# Mutating a nanobody against YafQ

The target is the bacterial mRNA interferase YafQ.

Target sequence: MKHIRRSTQFKKDYKGAKKSGKNLAELQKVIYQLAAGKQLEPSYNDHPLLGNYRGCRECHIEPDWLLIYKTKETELALVRTGSHSELF

Starting nanobody, numbered sequentially along the chain: QWQLVESGGGLVQAGGSLRLSCTASGFTYDIYFNAWYRQTAGNEREWVAFILKNGYTNYAKSVKGRFTISRDNAKNTVYLQMNSLKPEDTAVYYCATDDLGSYGLDLLHWGQGTPVTVSS

Co-folded model of the target and the binder:
């Protein structure tokens, strides 16, 4: 299982999701699946990003709730989480 | 002060079974993630299995189909049922937890470990 690293901005995003009543258990499920190196189900629409998030991947916890992350050999870096309008 | 206490380790013959327990107390946050790790002398701790509060489980390839992780929320206890044990399962087994709700703490909280020896 990869080591999970959280950015300062991700920690703020997480607190915002908690305040807005998001189902954090679903986010945590996806995070730990990624850390275990498991392929996500197709419904998460996991794909690479370009532009300002070059080198990152995105998946959809819900249609308008994203997780932006980066994988390395031994590390899962959590970059951002939130709506399309919040992150782009 | 929080504690994680493992129990159930011991000596068992190859092909046998053991059930490990990990009881949590004193945590001020909801525990969303529970895991088992194991360590042999001179090596890093190796992940074995995890369970989330919503019941989702995942296993390392080396134990899948032989080990089962489960959780009793009323007792704050996580179990690892180990079946079809092999000598290579010999290790000190640690339970661990992480709380993503408190500023995304990057550190796992560990128990003291329970030794398991599988004799051939």
């Amino acid at each position: 299982m990869k080591h999970i690293r959280r950015s300062t901005q991700f920690k703020k995003d997480y607190k915002g999701a908690k305040k807005s009543g998001k189902n954090l258990a679903e986010l945590q499920k996806v995070i730990y699946q990624l850390a275990a190196g498991k392929q996500l189900e197709p419904s998460y629409n996991d794909h690479p990003l370009l532009g300002n998030y070059r080198g990152c991947r995105e998946c959809h916890i819900e249609p308008d709730w994203l997780l932006i992350y980066k994988t390395k050999e031994t590390e899962l870096a959590l970059v951002r989480t939130g709506s399309h309008s919040e992150l782009f | 002060q929080w504690q994680l206490v493992e129990s159930g380790g011991g000596l068992v013959q190859a092909g046998g079974s053991l059930r490990l327990s990990c009881t949590a107390s004193g945590f001020t946050y909801d525990i969303y993630f529970n895991a088992w790790y194991r360590q042999t002398a001179g090596n890093e701790r190796e992940w074995v299995a995890f369970i989330l509060k919503n019941g989702y489980t995942n296993y390392a390839k080396s134990v899948k189909g032989r080990f089962t992780i489960s959780r009793d929320n009323a007792k704050n206890t996580v179990y690892l049922q180990m079946n079809s044990l092999k000598p290579e399962d010999t290790a000190v087994y640690y339970c661990a937890t992480d709380d993503l709700g408190s500023y995304g703490l990057d550190l796992l909280h560990w128990g003291q470990g329970t030794p398991v020896t599988v004799s051939s």

Every verdict on binding here comes from a prediction of the interface, so structures and outcomes alike are computed rather than measured.

## Trial 1: What does F33L/Y56S do to the starting design?

It brings a predicted loss. The binder's F33, in CDR1, rests against target M1 and Y32, while its Y56, in CDR2, lies along target K29 and Q33 and hydrogen-bonds to Q33 and K38. The variant cannot be placed reliably. Removing the aromatic rings may leave too little contact surface, but neither mutation can be blamed alone. The starting design remains the running best.

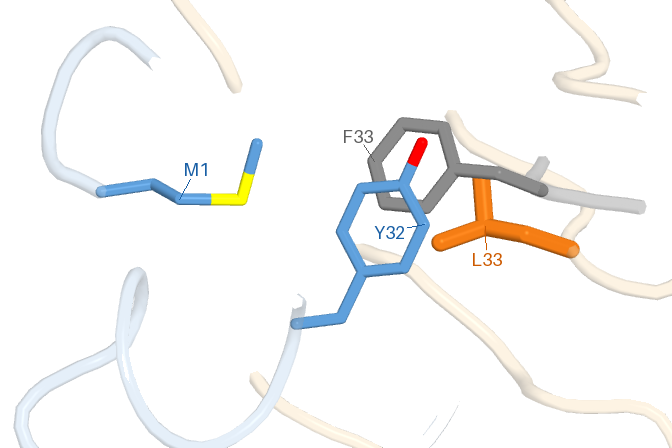
F33L beside target M1 and Y32, with the old side chain gray, the new one orange and target residues blue. Here and below, any dashes link polar atoms that lie close in one sampled model; the text follows the consensus of the predictions, so the two can differ.

## Trial 2: How does D106K fare?

This CDR3 mutation gives a predicted loss and is dropped. Binder D106 forms a salt bridge with target R6, and with lysine there the binding mode becomes uncertain. A positive charge facing arginine is a likely cause.

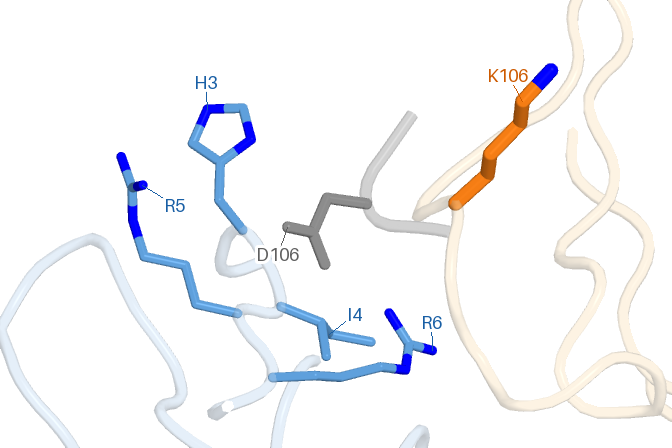
D106K with target H3, I4, R5 and R6.

## Trial 3: What comes of N58D/Y103D?

The result is a large predicted gain and a new running best. In CDR2, N58 only grazes target A36 and K38, whereas D58 makes a salt bridge with K38. In CDR3, Y103 leans on target K15, whereas D103 pairs with its charge and adds a backbone hydrogen bond to target K11.

Other backbone hydrogen bonds appear, from binder L100 and S102 to target R6 and from binder G104 to target K11. Acidic side chains seem to suit these lysines, though each mutation's share is unknown.

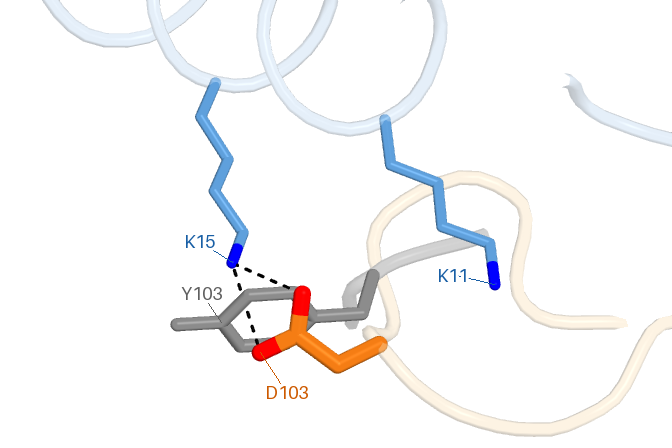
Y103D with target K11 and K15.

## Trial 4: What is the effect of K53I?

A predicted loss follows, so K53 stays. This CDR2 lysine has no stable contact with the target, and isoleucine merely brushes target A25. The contacts do not explain the result.

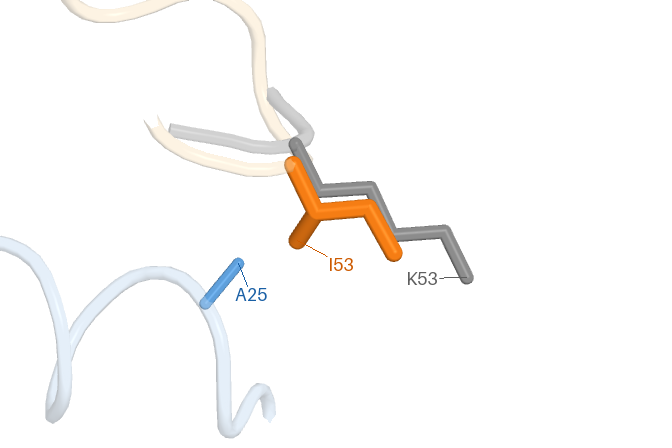
K53I near target A25.

## Trial 5: How does the design respond to F50G?

It suffers a large predicted loss, and F50 is retained. This CDR2 ring sits against target M1 and Y32, as binder F33 does. The glycine variant has no dependable placement, plausibly because it removes that hydrophobic surface and loosens the backbone.

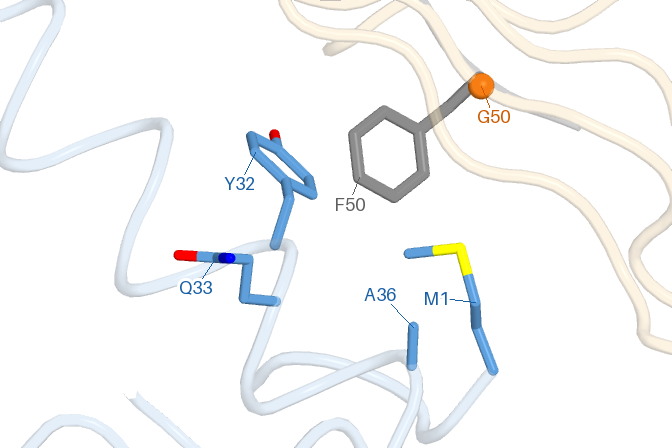
F50G laid onto the earlier design's pose, with target M1, Y32, Q33 and A36.

## Trial 6: What happens with L100Q/G104W?

The pair produces a large predicted loss and is set aside. In CDR3, L100 nestles against target Q28, I31 and Y32, with a backbone hydrogen bond to R6. Binder G104 makes backbone hydrogen bonds to target R6 and K11.

The variant's position is unresolved. Glutamine may be too polar for the leucine's site, or tryptophan too bulky for the loop, and this trial cannot separate the two.

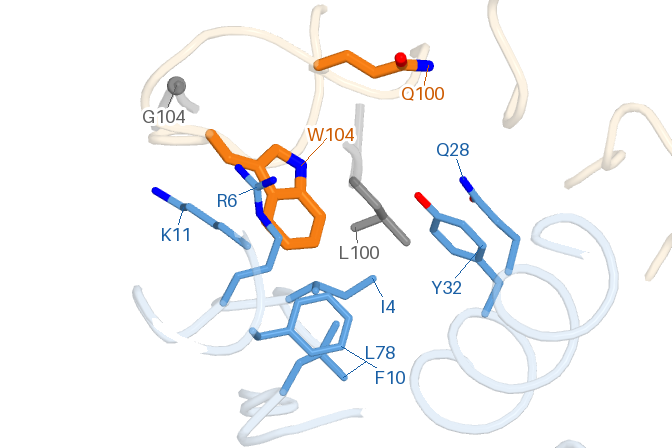
L100Q/G104W laid onto the earlier design's pose, with target residues including R6, K11, Q28 and Y32.

## Trial 7: Where does D98V lead?

It leads to a large predicted loss and is not kept. D98, in CDR3, touches target Y32 and hydrogen-bonds to it. Valine keeps the contact without the bond, and binder G104 loses its backbone hydrogen bond to target K11. A branched, nonpolar residue here may disturb the shape of the loop.

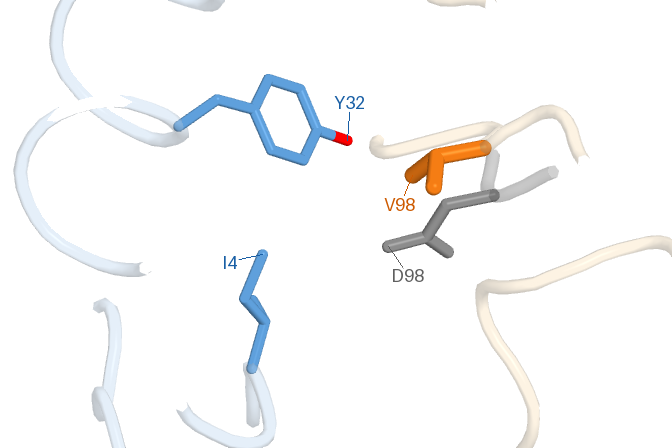
D98V with target I4 and Y32.

## Trial 8: How does D58Y/D103Y compare with the running best?

It shows a large predicted loss, so both aspartates stay. Binder Y58 lies against target A36 and K38 but cannot form a salt bridge. Binder Y103 makes no lasting contact, giving up the links to target K11 and K15, and binder S102 loses its backbone hydrogen bond to target R6.

A hydrogen bond from binder Y56 to target K38 and a salt bridge from binder D98 to target R6 return without making up the difference. As in trial 3, charge pairing at the lysines appears more valuable than aromatic bulk.

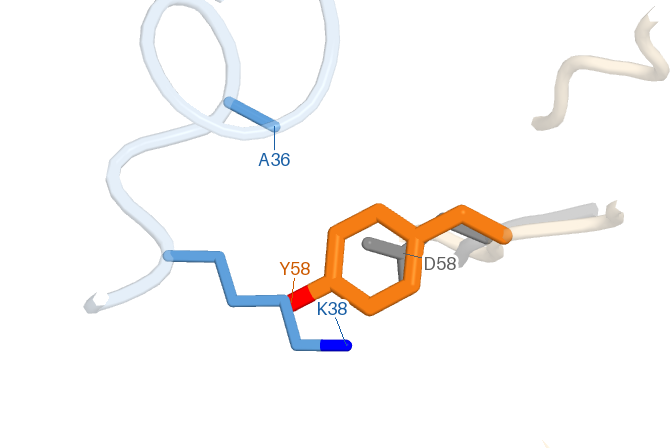
D58Y with target A36 and K38.

## Trial 9: What follows from F33P/D98G?

The outcome is a large predicted loss, leaving the running best unchanged. The mutations remove the CDR1 ring that meets target M1 and Y32 and the CDR3 carboxylate that bonds to that same tyrosine. No trustworthy pose emerges. Lost contacts or altered loop shapes could be responsible, at either position.

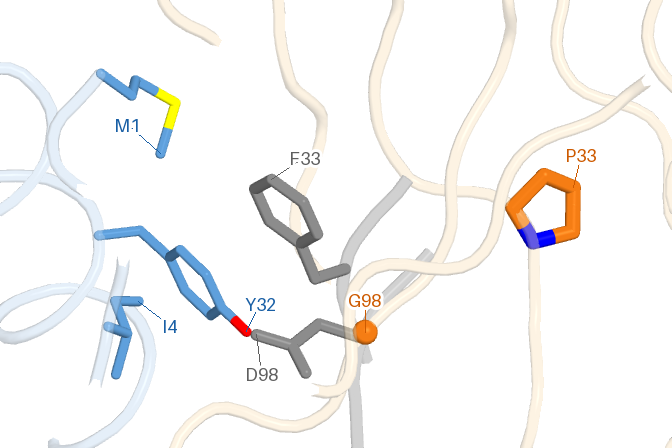
F33P/D98G laid onto the earlier design's pose, with target M1, I4 and Y32.

## Trial 10: What does L100I/D106E change?

These conservative CDR3 mutations cause a large predicted loss and are discarded. I100 preserves leucine's contacts with target R6, Q28, I31 and Y32. Binder D106 fits against target R5 and R6, with a backbone hydrogen bond to H3, a hydrogen bond to the R6 backbone and a salt bridge to its side chain. E106 only skims target R6 and K11, and binder G104 loses its bond to K11.

This points toward glutamate being too long despite its matching charge, although it is not tested alone.

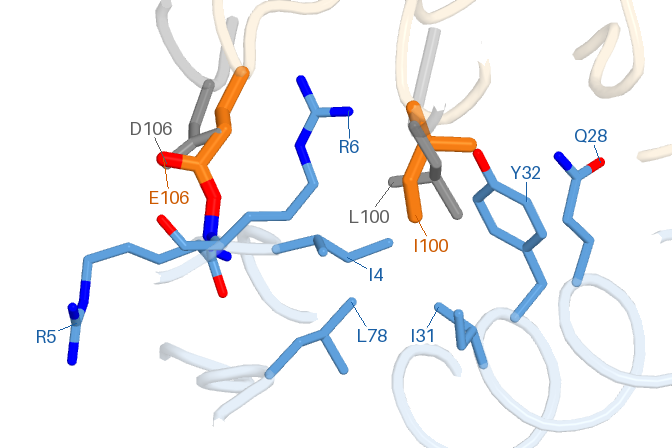
L100I/D106E with target residues including R5, R6, Q28, I31 and Y32.

## Trial 11: How does F33Y/L52W turn out?

It ends in a large predicted loss, and neither mutation is carried forward. Binder F33 contacts target M1 and Y32, and L52, in CDR2, contacts target K29 and Y32. Both replacements are bigger and might crowd that tyrosine, but the variant's pose is too uncertain to tell.

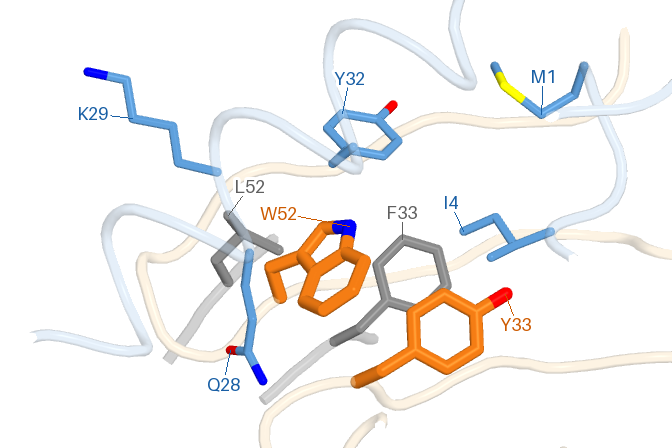
F33Y/L52W with target M1, I4, Q28, K29 and Y32.

## Trial 12: What does F33P do on its own?

A large predicted loss results, so F33 stays. Proline removes the ring that meets target M1 and Y32 and may distort CDR1, and again the complex cannot be modelled with confidence. F33P is thus damaging without D98G, whose own effect in trial 9 remains unknown.

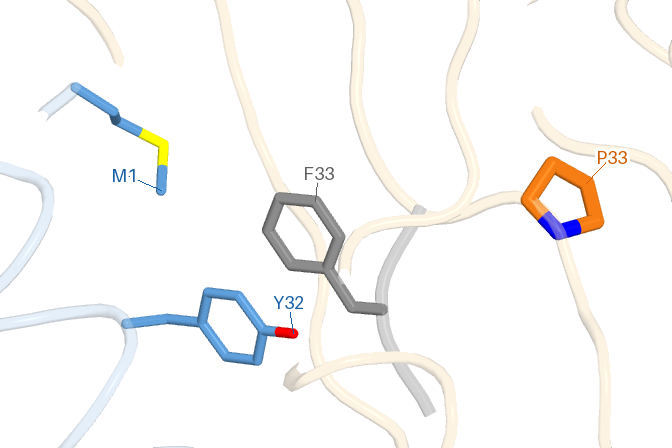
F33P laid onto the earlier design's pose, with target M1 and Y32.

## Trial 13: What is the result of L105S?

It yields a predicted gain, and S105 joins the running best. At this CDR3 position, leucine makes only glancing contact with target R6, while serine restores a backbone hydrogen bond to it. Leucine makes that bond in the starting design, so the benefit is probably indirect: a small polar side chain may help the present loop settle.

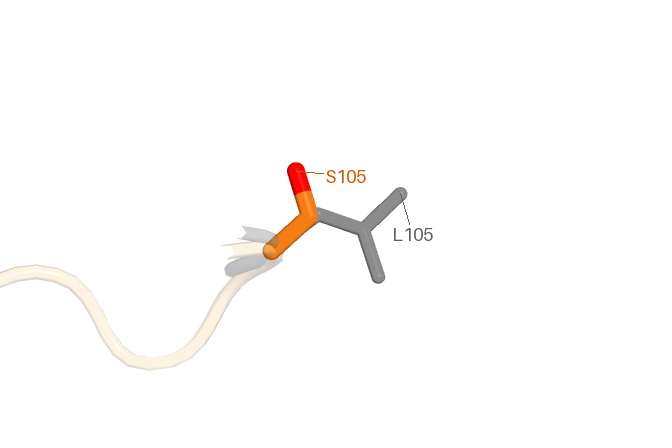
L105S, with no target residue close enough to be drawn.

## Trial 14: How does F33M/S105W perform?

It registers a predicted loss and is left behind. Binder M33 keeps phenylalanine's contact with target Y32 but not with M1. Binder W105 presses against target R6 and Y14 in place of serine's backbone hydrogen bond.

Binder L100 and S102 also lose hydrogen bonds to target R6, and binder D103 loses its salt bridge with target K15. The bulky tryptophan may displace CDR3, though the methionine could contribute to the loss.

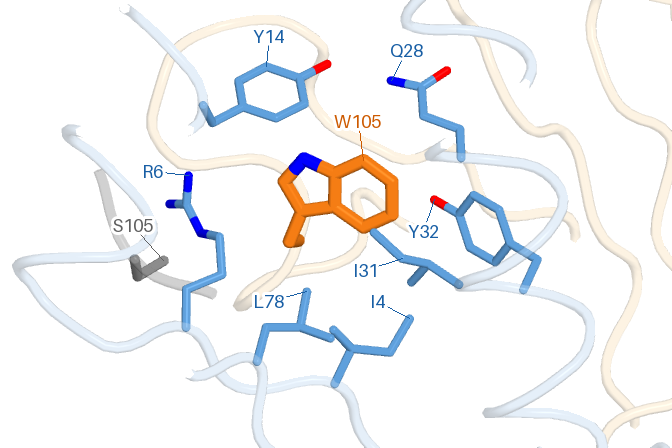
S105W, with the old binder laid onto the new pose and target residues including R6 and Y14.

## Trial 15: What difference does D106Y make?

It incurs a large predicted loss, so D106 remains. The aspartate holds target R5 and R6. Tyrosine instead lodges among target I4, Q28, I31, Y32 and L78, hydrogen-bonding to Q28.

Binder L100 gains a backbone hydrogen bond to target Y14 but loses its bond to R6 and its packing against I31 and Y32. The tyrosine seems to take over the leucine's site while abandoning the salt bridge, so touching more residues need not help.

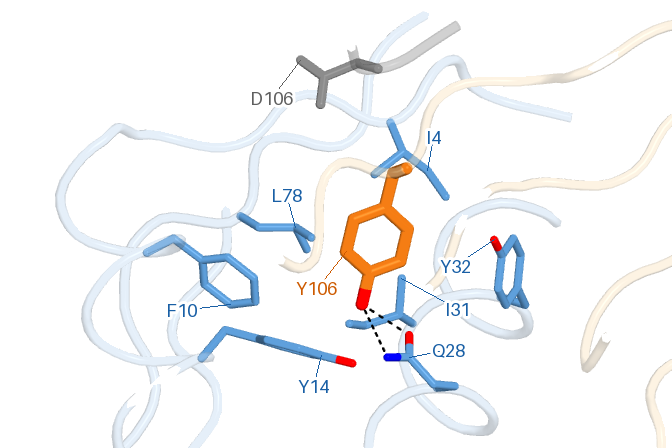
D106Y, with the old binder laid onto the new pose and target residues including I4, Q28, I31 and Y32.

## Trial 16: What does D98R/L107D bring?

The pair delivers a predicted gain and becomes the running best. In CDR3, R98 trades aspartate's hydrogen bond to target Y32 for packing against target I4. Binder L107 lightly touches target H3, whereas D107 has no persistent partner. The binder's own Y32, in CDR1, gains contact with target L24.

Neither mutation is isolated, and these contacts do not clearly explain the gain. They do suggest that the missing hydrogen bond is not the whole reason for the loss with D98V.

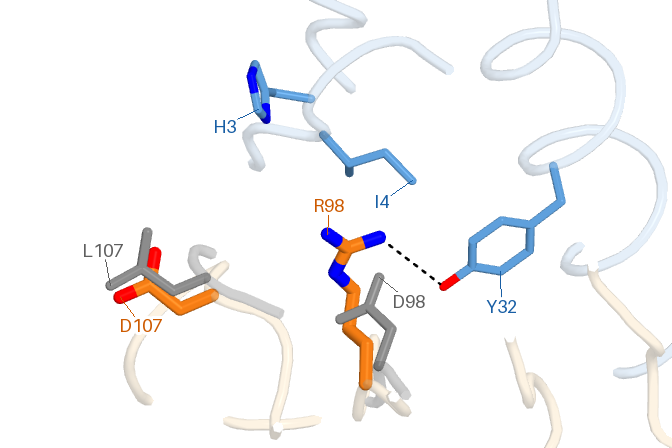
D98R/L107D with target H3, I4 and Y32.

## Which design is best overall?

The design from trial 16 carries N58D/D98R/Y103D/L105S/L107D. It shows a large predicted gain over the start, with a confidently modelled interface.

Final sequence: QWQLVESGGGLVQAGGSLRLSCTASGFTYDIYFNAWYRQTAGNEREWVAFILKNGYTDYAKSVKGRFTISRDNAKNTVYLQMNSLKPEDTAVYYCATRDLGSDGSDDLHWGQGTPVTVSS

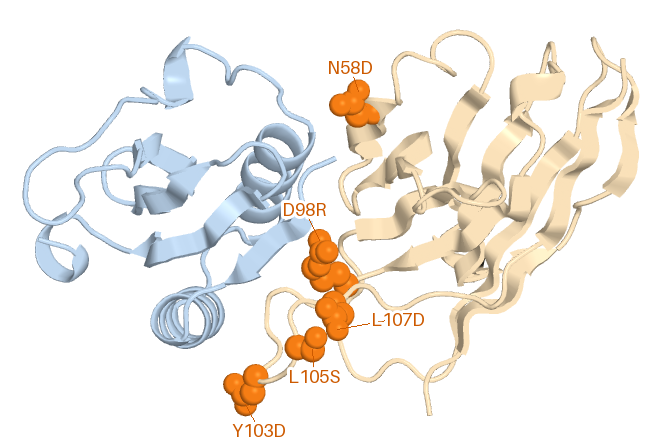
The whole final complex, with the target pale blue, the binder pale orange and side chains that differ from the start as orange spheres.

## What does YafQ want from a binder?

The predictions favor hydrophobic packing around target Y32, supplied by phenylalanines at binder positions 33 and 50 and leucines at 52 and 100. Binder W47, in the framework, helps cover target M1, and binder Y56 hydrogen-bonds to target Q33.

They also favor aspartates opposite the target's positive charges: binder D58 with K38, D103 with K15, and D106 with R6. The CDR3 backbone bonds to target R6 and K11, apparently helped by small residues at 104 and 105. Position 98 accepts aspartate, or arginine when accompanied by D107.

The predictions argue against stripping the rings from binder positions 33 and 50, replacing D106, or placing isoleucine at 53 or valine at 98. On the weaker evidence of paired mutations, they also disfavor tyrosines at 58 and 103, extra bulk at 33 and 52, and tryptophan at 104 or 105.